User: My target is a carboxymuconolactone decarboxylase-like domain-containing protein from Paenibacillaceae, possibly just one domain. How does my starting minibinder sit on it?

Target: MSLRINHYQANSAAYEAMMALEAFVKKSGLDRDLYELIKLRVSQINGCSFCIDKHGKDMLKNGESIDRILLLTVWREVDLYSDKEKAVLELTEHLTNISEAGVPDHVYSQVRAHFDEKQYIDLIMAVNTINCWNRLGIATGMSPGCFVR

Starting design: DDLDDFSFFSDYSDEDVALLRKAKPALEEFFKANDDDGDDDYRDFLYLLQHGTPNEIYAAMFSLF

This is the structural model for those sequences.
């Protein structure tokens, strides 16, 4: 499978803009494990194979449960996630598919039970960042092994 | 396996190799500014900048985040 275009080669400034978004999320203090959970879930929703492969393997390498990784697409059906994680996952799904229903009041309220107003904005920016990576990757033809010959 | 022979693997020019090597200062600044310069993926990327093919370098770079 071949890459459509290498986005760094074509316009390295785009990668640098993405680094600025990553710096924002890092400096926000967002929990690293929660950010990985967000990144995997968004990548599953958008169908970014490169990002699913990368973040799933990173989570395993960092000691995440294989069950929590494999069952993330059906997180509502299993008792593997905390109330805080479930609130974030539901927000993540609404933000990624934002044209379907926006962010309903009950989704906002359950997030605010765990996160203050600043942290709510930080979560939005984390979801935005991985959505932007997914869009770059999908639109340029990135897939697992696309750089391996 | 010589980094001076990046063009041997044919998919990327000397200009592509130079562009890849320019990524190092920006990433160095990023990882130091974020207290993350010991990250395993970043260290693997730095190793590959010296020893890898252009494809290996891009794979590592796009896997940093």
């Amino acid at each position: 499978m071949s890459l459509r275009i290498n986005h760094y080669q074509a316009n390295s400034a785009a990668y640098e803009a993405m680094m600025a978004l990553e710096a924002f999320v890092k400096k926000s203090g967002l929990d690293r494990d929660l950010y990985e959970l967000i990144k995997l879930r968004v990548s599953q929703i958008n169908g970014c194979s490169f990002c699913i492969d990368k973040h799933g393997k990173d989570m395993l390498k960092n000691g995440e449960s294989i069950d929590r990784i494999l069952l993330l697409t059906v997180w509502r059906e299993v008792d593997l996630y905390s109330d805080k994680e479930k609130a974030v996952l539901e927000l993540t799904e609404h933000l990624t598919n934002i044209s379907e229903a926006g962010v309903p009041d009950h989704v906002y309220s359950q997030v605010r039970a765990h996160f203050d107003e600043k942290q709510y904005i930080d979560l939005i920016m984390a979801v935005n960042t991985i959505n932007c990576w997914n869009r770059l990757g999908i639109a340029t033809g990135m897939s697992p092994g696309c750089f391996v010959r | 396996d010589d980094l001076d022979d990046f063009s041997f693997f044919s998919d990327y020019s000397d200009e592509d190799v130079a562009l890849l090597r320019k990524a190092k200062p920006a990433l160095e600044e990023f990882f130091k500014a974020n207290d993350d310069d010991g990250d395993d993926d970043y260290r693997d990327f730095l190793y590959l900048l010296q020893h890898g093919t252009p494809n290996e370098i891009y794979a590592a770079m796009f896997s940093l985040f």

Model: Every structure and binding effect here is computed, not measured. The binder's first helix lies along target Tyr8, Gln9, Met19, Glu22, Ala23 and Lys26. The following loop and second helix meet charged side chains. The third helix and tail set aromatic rings against target Tyr8, Tyr15, Phe50, Trp133 and Phe147.

User: What does D16H+D41K do in the first round?

Model: Binder Asp16, in the first helix, hydrogen-bonds to target Gln9. Binder Asp41, in the second, pairs with target Lys61 but sits near the like-charged Asp58. Predicted binding is weaker, so the start remains the running best. Neither new residue holds a steady contact, and binder Asp36 loses its salt bridges, which may add to the cost.

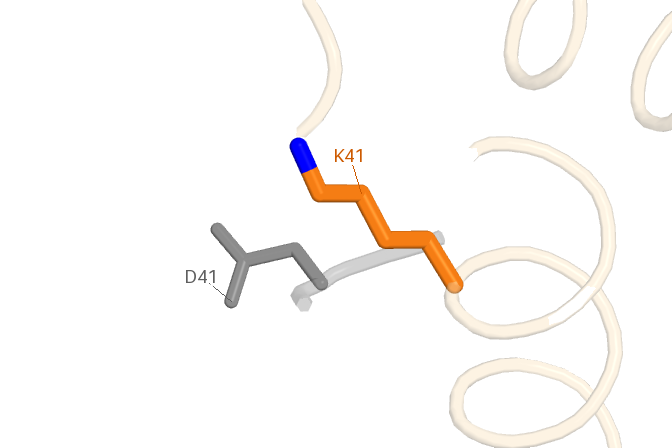
D41K, with the old binder laid onto the new pose: old side chain gray, new orange, and target residues, blue in close-ups, too distant to draw. Dashes in these pictures mark polar contacts in a single prediction; the text goes by what most predictions agree on, which may be fewer bonds.

User: What about A26K+D41N?

Model: Binder Ala26, in the first helix, rests on target Met19, and binder Asp41 lies by target Asp58 and Lys61. The pair is predicted to strengthen binding and becomes the running best. Binder Lys26 forms a salt bridge with target Glu16, while binder Asn41 hydrogen-bonds to target Asp58. Adding an attraction and removing a repulsion could both help.

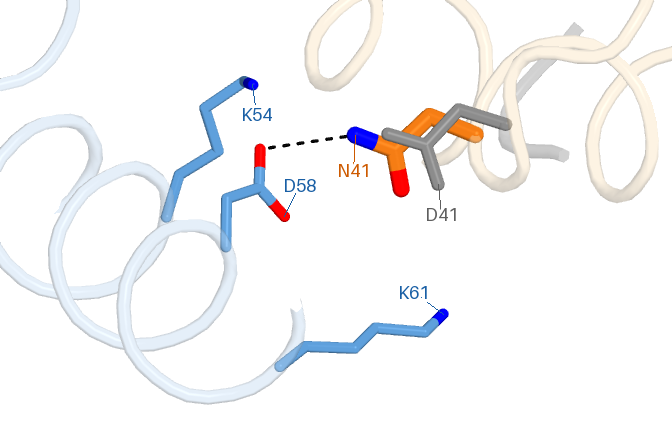
D41N beside target Lys54, Asp58 and Lys61.

User: And F62V+F65D?

Model: Binder Phe62, in the third helix, nestles among target residues including Tyr8, Tyr15, Phe50 and Phe147. The binder's terminal Phe65 touches target Tyr15, Met19, Glu22 and Trp133. The modelled interaction gets far weaker, and no reliable pose emerges. Valine is probably too small, or aspartate too polar, for this largely hydrophobic surface.

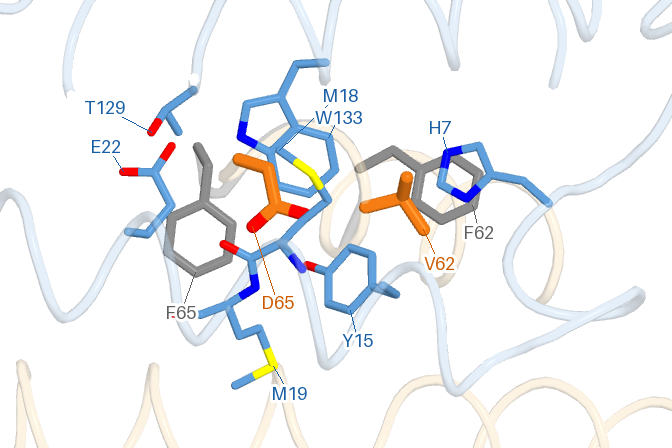
F62V+F65D laid onto the earlier pose, near target Tyr15, Met19 and Trp133.

User: How does F30E+N55I fare?

Model: Binder Phe30, in the first helix, covers target Met19, Glu22, Ala23 and Lys26, while binder Asn55, in the third, touches target Phe147. This is a far poorer predicted binder and cannot be placed with confidence. Trading a ring for an acid near target Glu22 is a plausible cause, though isoleucine may contribute.

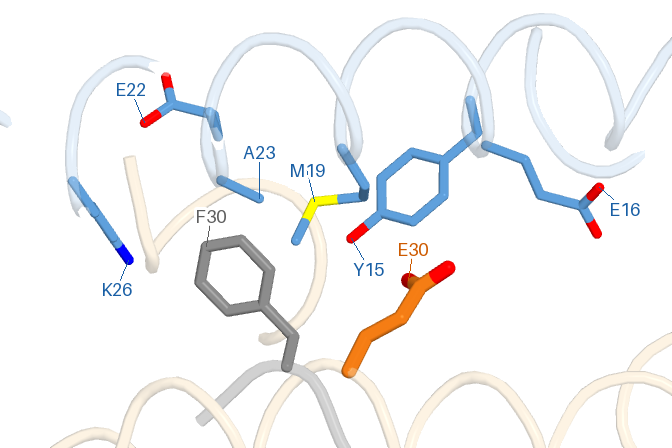
F30E among target Met19, Glu22, Ala23 and Lys26.

User: What happens with K26A+A59E?

Model: Binder Lys26 pairs with target Glu16, and binder Ala59, in the third helix, lies against target Phe147. Predicted binding is much weaker, with no dependable pose. Alanine cannot keep the salt bridge, and glutamate brings charge near a ring, but this round cannot separate their effects.

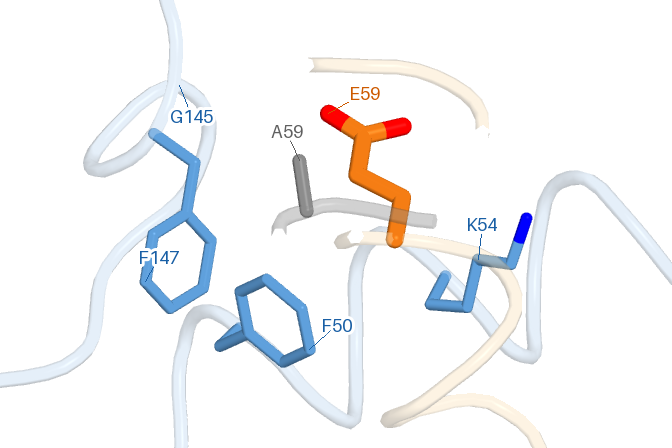
A59E near target Phe50, Lys54 and Phe147.

User: And F30N+F65Y?

Model: Binder Phe30 and Phe65 both touch target Met19 and Glu22, with the latter also reaching target Trp133. The variant underperforms badly in silico, and its placement is uncertain. Asparagine gives up nonpolar surface and tyrosine may bury a hydroxyl; either could be costly.

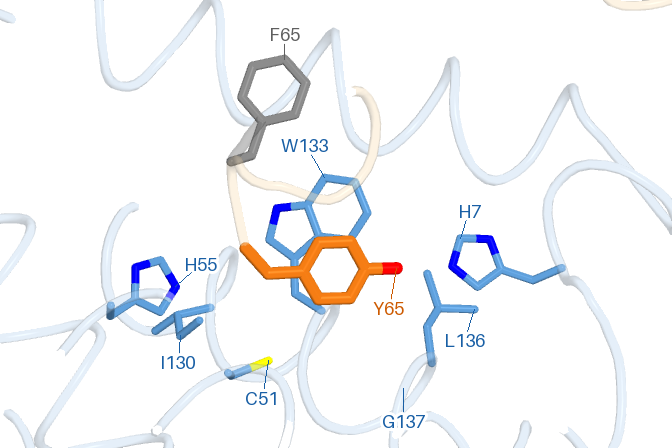
F65Y laid onto the earlier pose, near target His7, His55 and Trp133.

User: What does N34Q+N55Y do?

Model: Binder Asn34, late in the first helix, leans on target Lys26, and binder Asn55 on target Phe147. The edits are predicted to weaken binding greatly. Both add bulk that might fit poorly, but without a trustworthy pose the cause stays open.

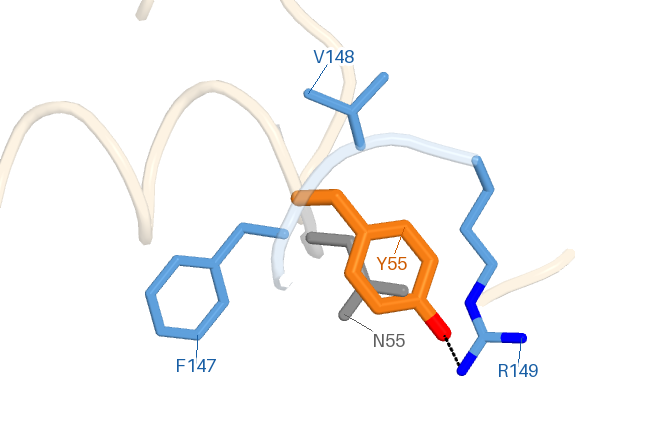
N55Y beside target Phe147, Val148 and Arg149.

User: How about M61L+S63R?

Model: In the third helix, binder Met61 contacts target Tyr8 and Tyr15, and binder Ser63 makes a backbone hydrogen bond to target Lys54. Predicted binding is stronger, and both edits join the running best. Those contacts survive, and binder Arg63 adds a salt bridge to target Asp58. That pairing may explain the gain, although leucine could also fit the tyrosines better.

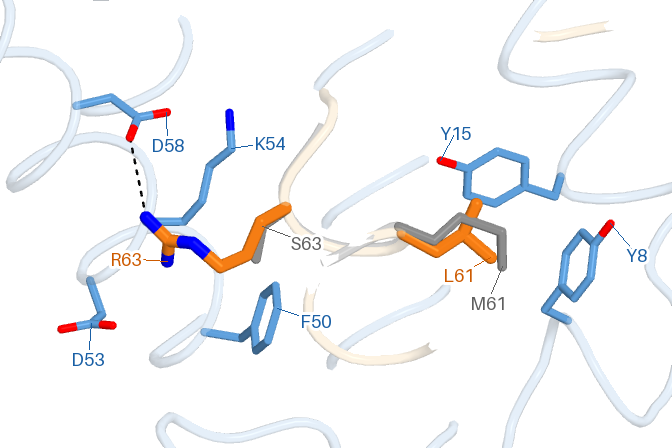
M61L+S63R with target Tyr8, Tyr15, Asp53, Lys54 and Asp58.

User: What comes of K26Y+F30I?

Model: Binder Lys26 bridges to target Glu16, and binder Phe30 spans target Met19, Glu22 and Ala23. The modelled interaction gets much weaker. Tyrosine swaps the salt bridge for a hydrogen bond to the backbone of target Glu16, and isoleucine misses target Glu22. Binder Phe65 also leaves target Tyr15 and Met19, suggesting a wider disturbance of the packing.

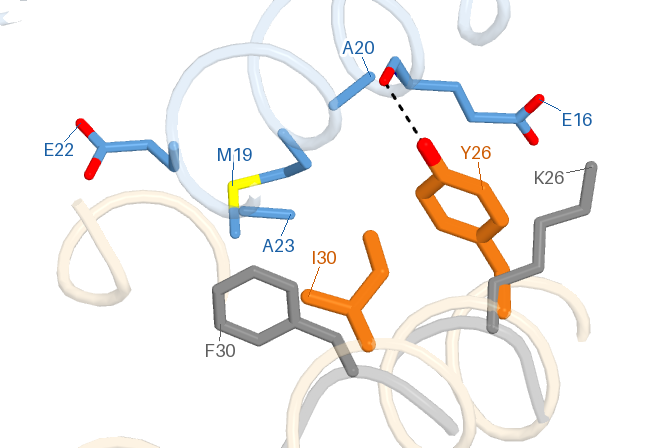
K26Y+F30I against target Glu16, Met19, Glu22 and Ala23.

User: And D16E+L64I?

Model: Binder Asp16 hydrogen-bonds to target Gln9, while binder Leu64, in the third helix, only grazes target Tyr15 and Lys54. The result is a much poorer predicted binder. Glutamate touches target Gln9 without the bond, and isoleucine stays peripheral. Binder Leu20, Phe30 and Tyr58 lose some packing, so the binder may seat less well.

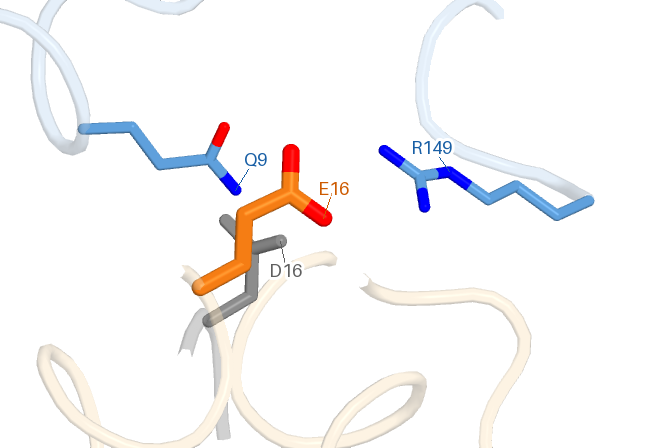
D16E with target Gln9 and Arg149.

User: What about L61N alone?

Model: Binder Leu61 sits against target Tyr8 and Tyr15. Predicted binding is far weaker, and no convincing pose remains. Methionine and leucine both serve here, while asparagine is near leucine's size but polar, so the tyrosines appear to need a hydrophobic partner.

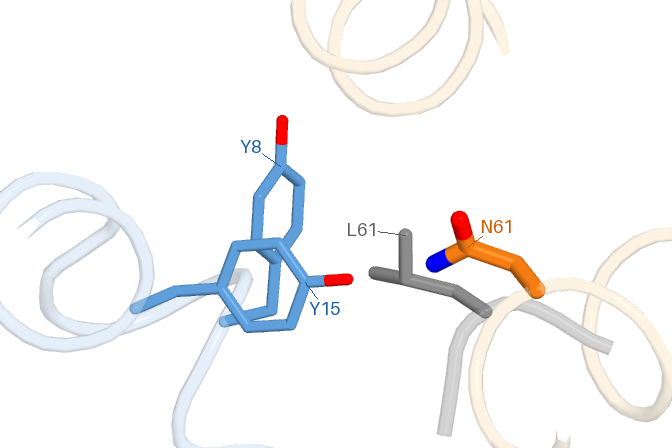
L61N beside target Tyr8 and Tyr15.

User: How does L19F+R63Y do?

Model: Binder Leu19, in the first helix, contacts target Tyr8 and Gln9, and binder Arg63 engages target Lys54 and Asp58. This pair underperforms severely in silico, leaving the pose unresolved. Phenylalanine may crowd its site, and tyrosine cannot form arginine's salt bridge.

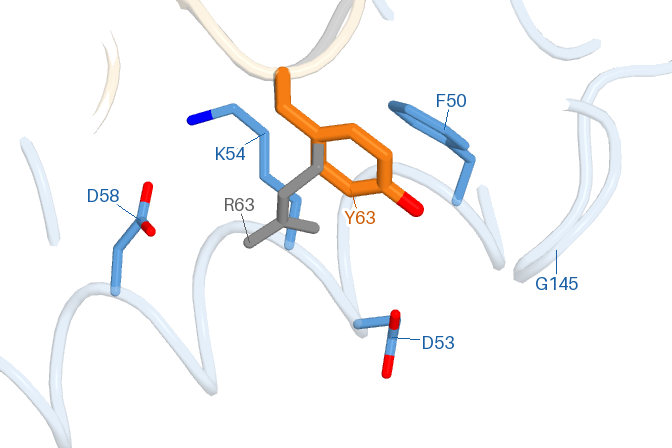
R63Y near target Phe50, Asp53, Lys54 and Asp58.

User: And D36K+N55F?

Model: Binder Asp36, in a loop, pairs with target Lys26 and Arg32. Binder Asn55 hydrogen-bonds to the backbone of target Phe147. The modelled interaction gets far weaker, with no credible placement. Lysine would face positive charges and phenylalanine's ring cannot make that bond, so both are suspects.

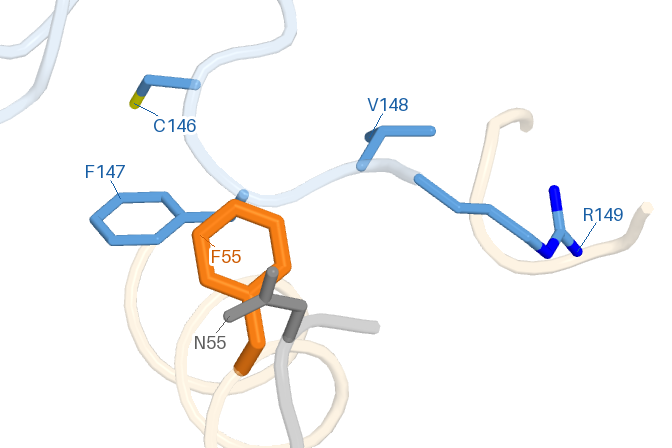
N55F beside target Cys146, Phe147, Val148 and Arg149.

User: What does A59E do by itself?

Model: Binder Ala59 rests on target Phe147. The variant outperforms the running best in silico and replaces it. Glutamate only brushes target Phe50, Phe147 and Val148, so the contacts don't explain the gain. This casts suspicion on K26A in the earlier pairing, although the binder has since acquired M61L+S63R.

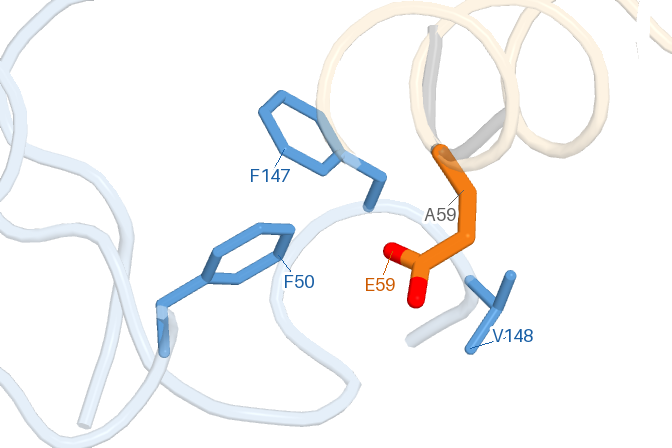
A59E with target Phe50, Phe147 and Val148.

User: What about D16E+D40P?

Model: Binder Asp16 bonds to target Gln9, and binder Asp40, in the second helix, forms a salt bridge with target Lys61. These edits are predicted to weaken binding. Glutamate keeps the hydrogen bond this time, but proline has no lasting contact, and binder Tyr12 loses target Asn6 and Gln9. The missing bridge or proline's backbone constraint may be responsible.

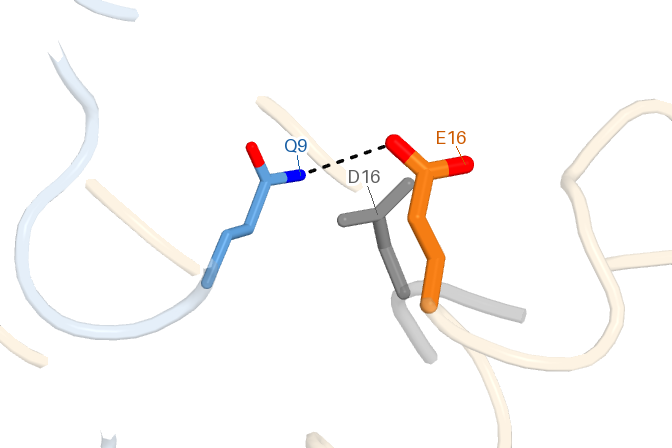
D16E beside target Gln9.

User: How does N34V+P54A fare?

Model: Binder Asn34 now just skims target Lys26, and binder Pro54, in the third helix, has no steady partner. This is a better predicted binder, and both edits carry forward. Valine settles against target Ala23, Lys26 and Lys27, plausibly extending the nonpolar contact along the lysines' carbon chains. Alanine makes no steady contact but could help through the helix.

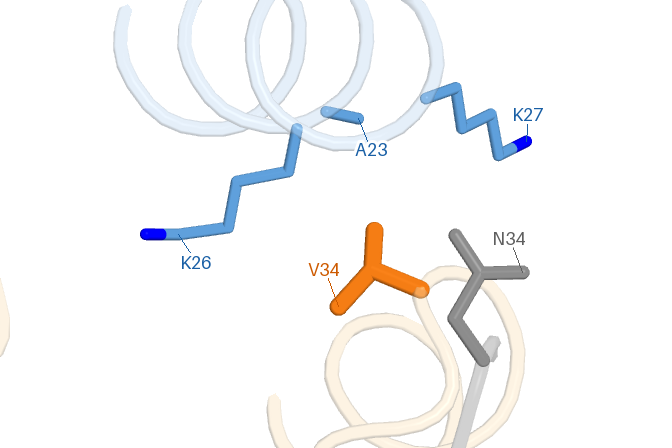
N34V with target Ala23, Lys26 and Lys27, the old binder laid onto the new pose.

User: And E28R+A33D?

Model: In the first helix, binder Glu28 has no stable target contact, and binder Ala33 scarcely reaches target Lys27. Predicted binding is much weaker. Neither replacement engages the target, yet binder Phe30 loses target Met19, and binder Val34 loses target Ala23 and Lys26. The altered charges, or aspartate's poor helix propensity, may unsettle this stretch.

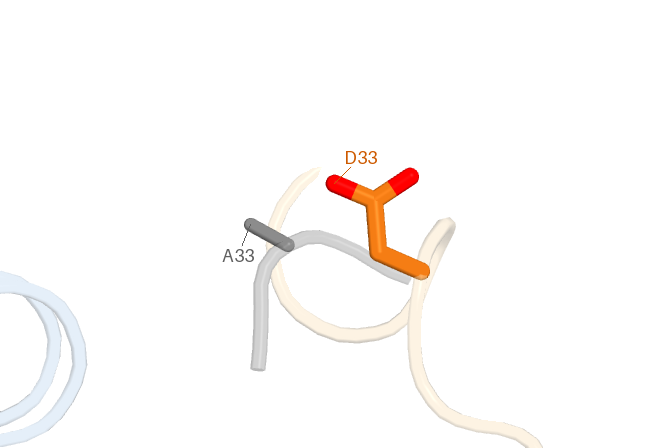
A33D, the old binder laid onto the new pose, with no target residue near enough to draw.

User: What happens with F9S+L27V?

Model: Binder Phe9, in a loop, lies on target Arg149, and binder Leu27, in the first helix, on target Met19. Predicted binding is about the same, so the running best stands. Both smaller side chains make only glancing contact, suggesting that the original packing contributes little.

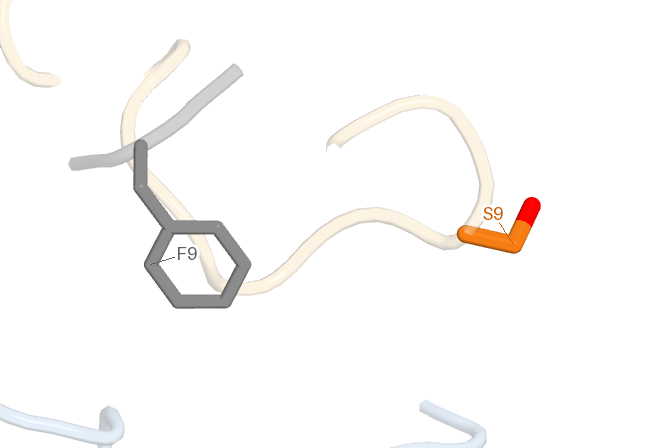
F9S, the old binder laid onto the new pose, with no target residue near enough to draw.

User: Which design is best overall?

Model: The one carrying A26K+N34V+D41N+P54A+A59E+M61L+S63R. It is a far better predicted binder than the start, with a confidently modelled interface.

Final design: DDLDDFSFFSDYSDEDVALLRKAKPKLEEFFKAVDDDGDDNYRDFLYLLQHGTANEIYEALFRLF

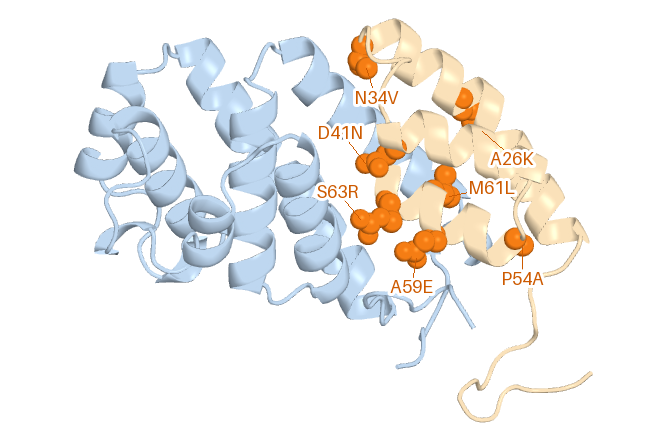
The final complex, target pale blue and binder pale orange, with side chains that differ from the start as orange spheres.

User: What does this target want from a binder?

Model: The predictions favor a hydrophobic core: binder Phe30, Phe62 and Phe65, with a nonpolar side chain at 61, covering target Tyr8, Tyr15, Met19 and their neighbours. Binder Leu19 and Tyr58 also meet target Tyr8, and binder Val34 extends the patch.

Around that core, they favor complementary polar groups. Binder Lys26 faces target Glu16, and binder Arg63 reaches target Asp58 or, in the final model, Asp53. Binder Asp36 and Asp40 face target Arg32 and Lys61. Binder Asp16, Asn41 and Asn55 hydrogen-bond to target Gln9, Asp58 and the Phe147 backbone, respectively. Glutamate is favored at binder position 59, for unclear reasons.

They disfavor shrinking the core or making it polar, breaking those salt bridges, placing bulky hydrophobic groups at binder position 55, and disturbing the first helix. Most edits come in pairs, so only L61N and A59E speak directly for a single position.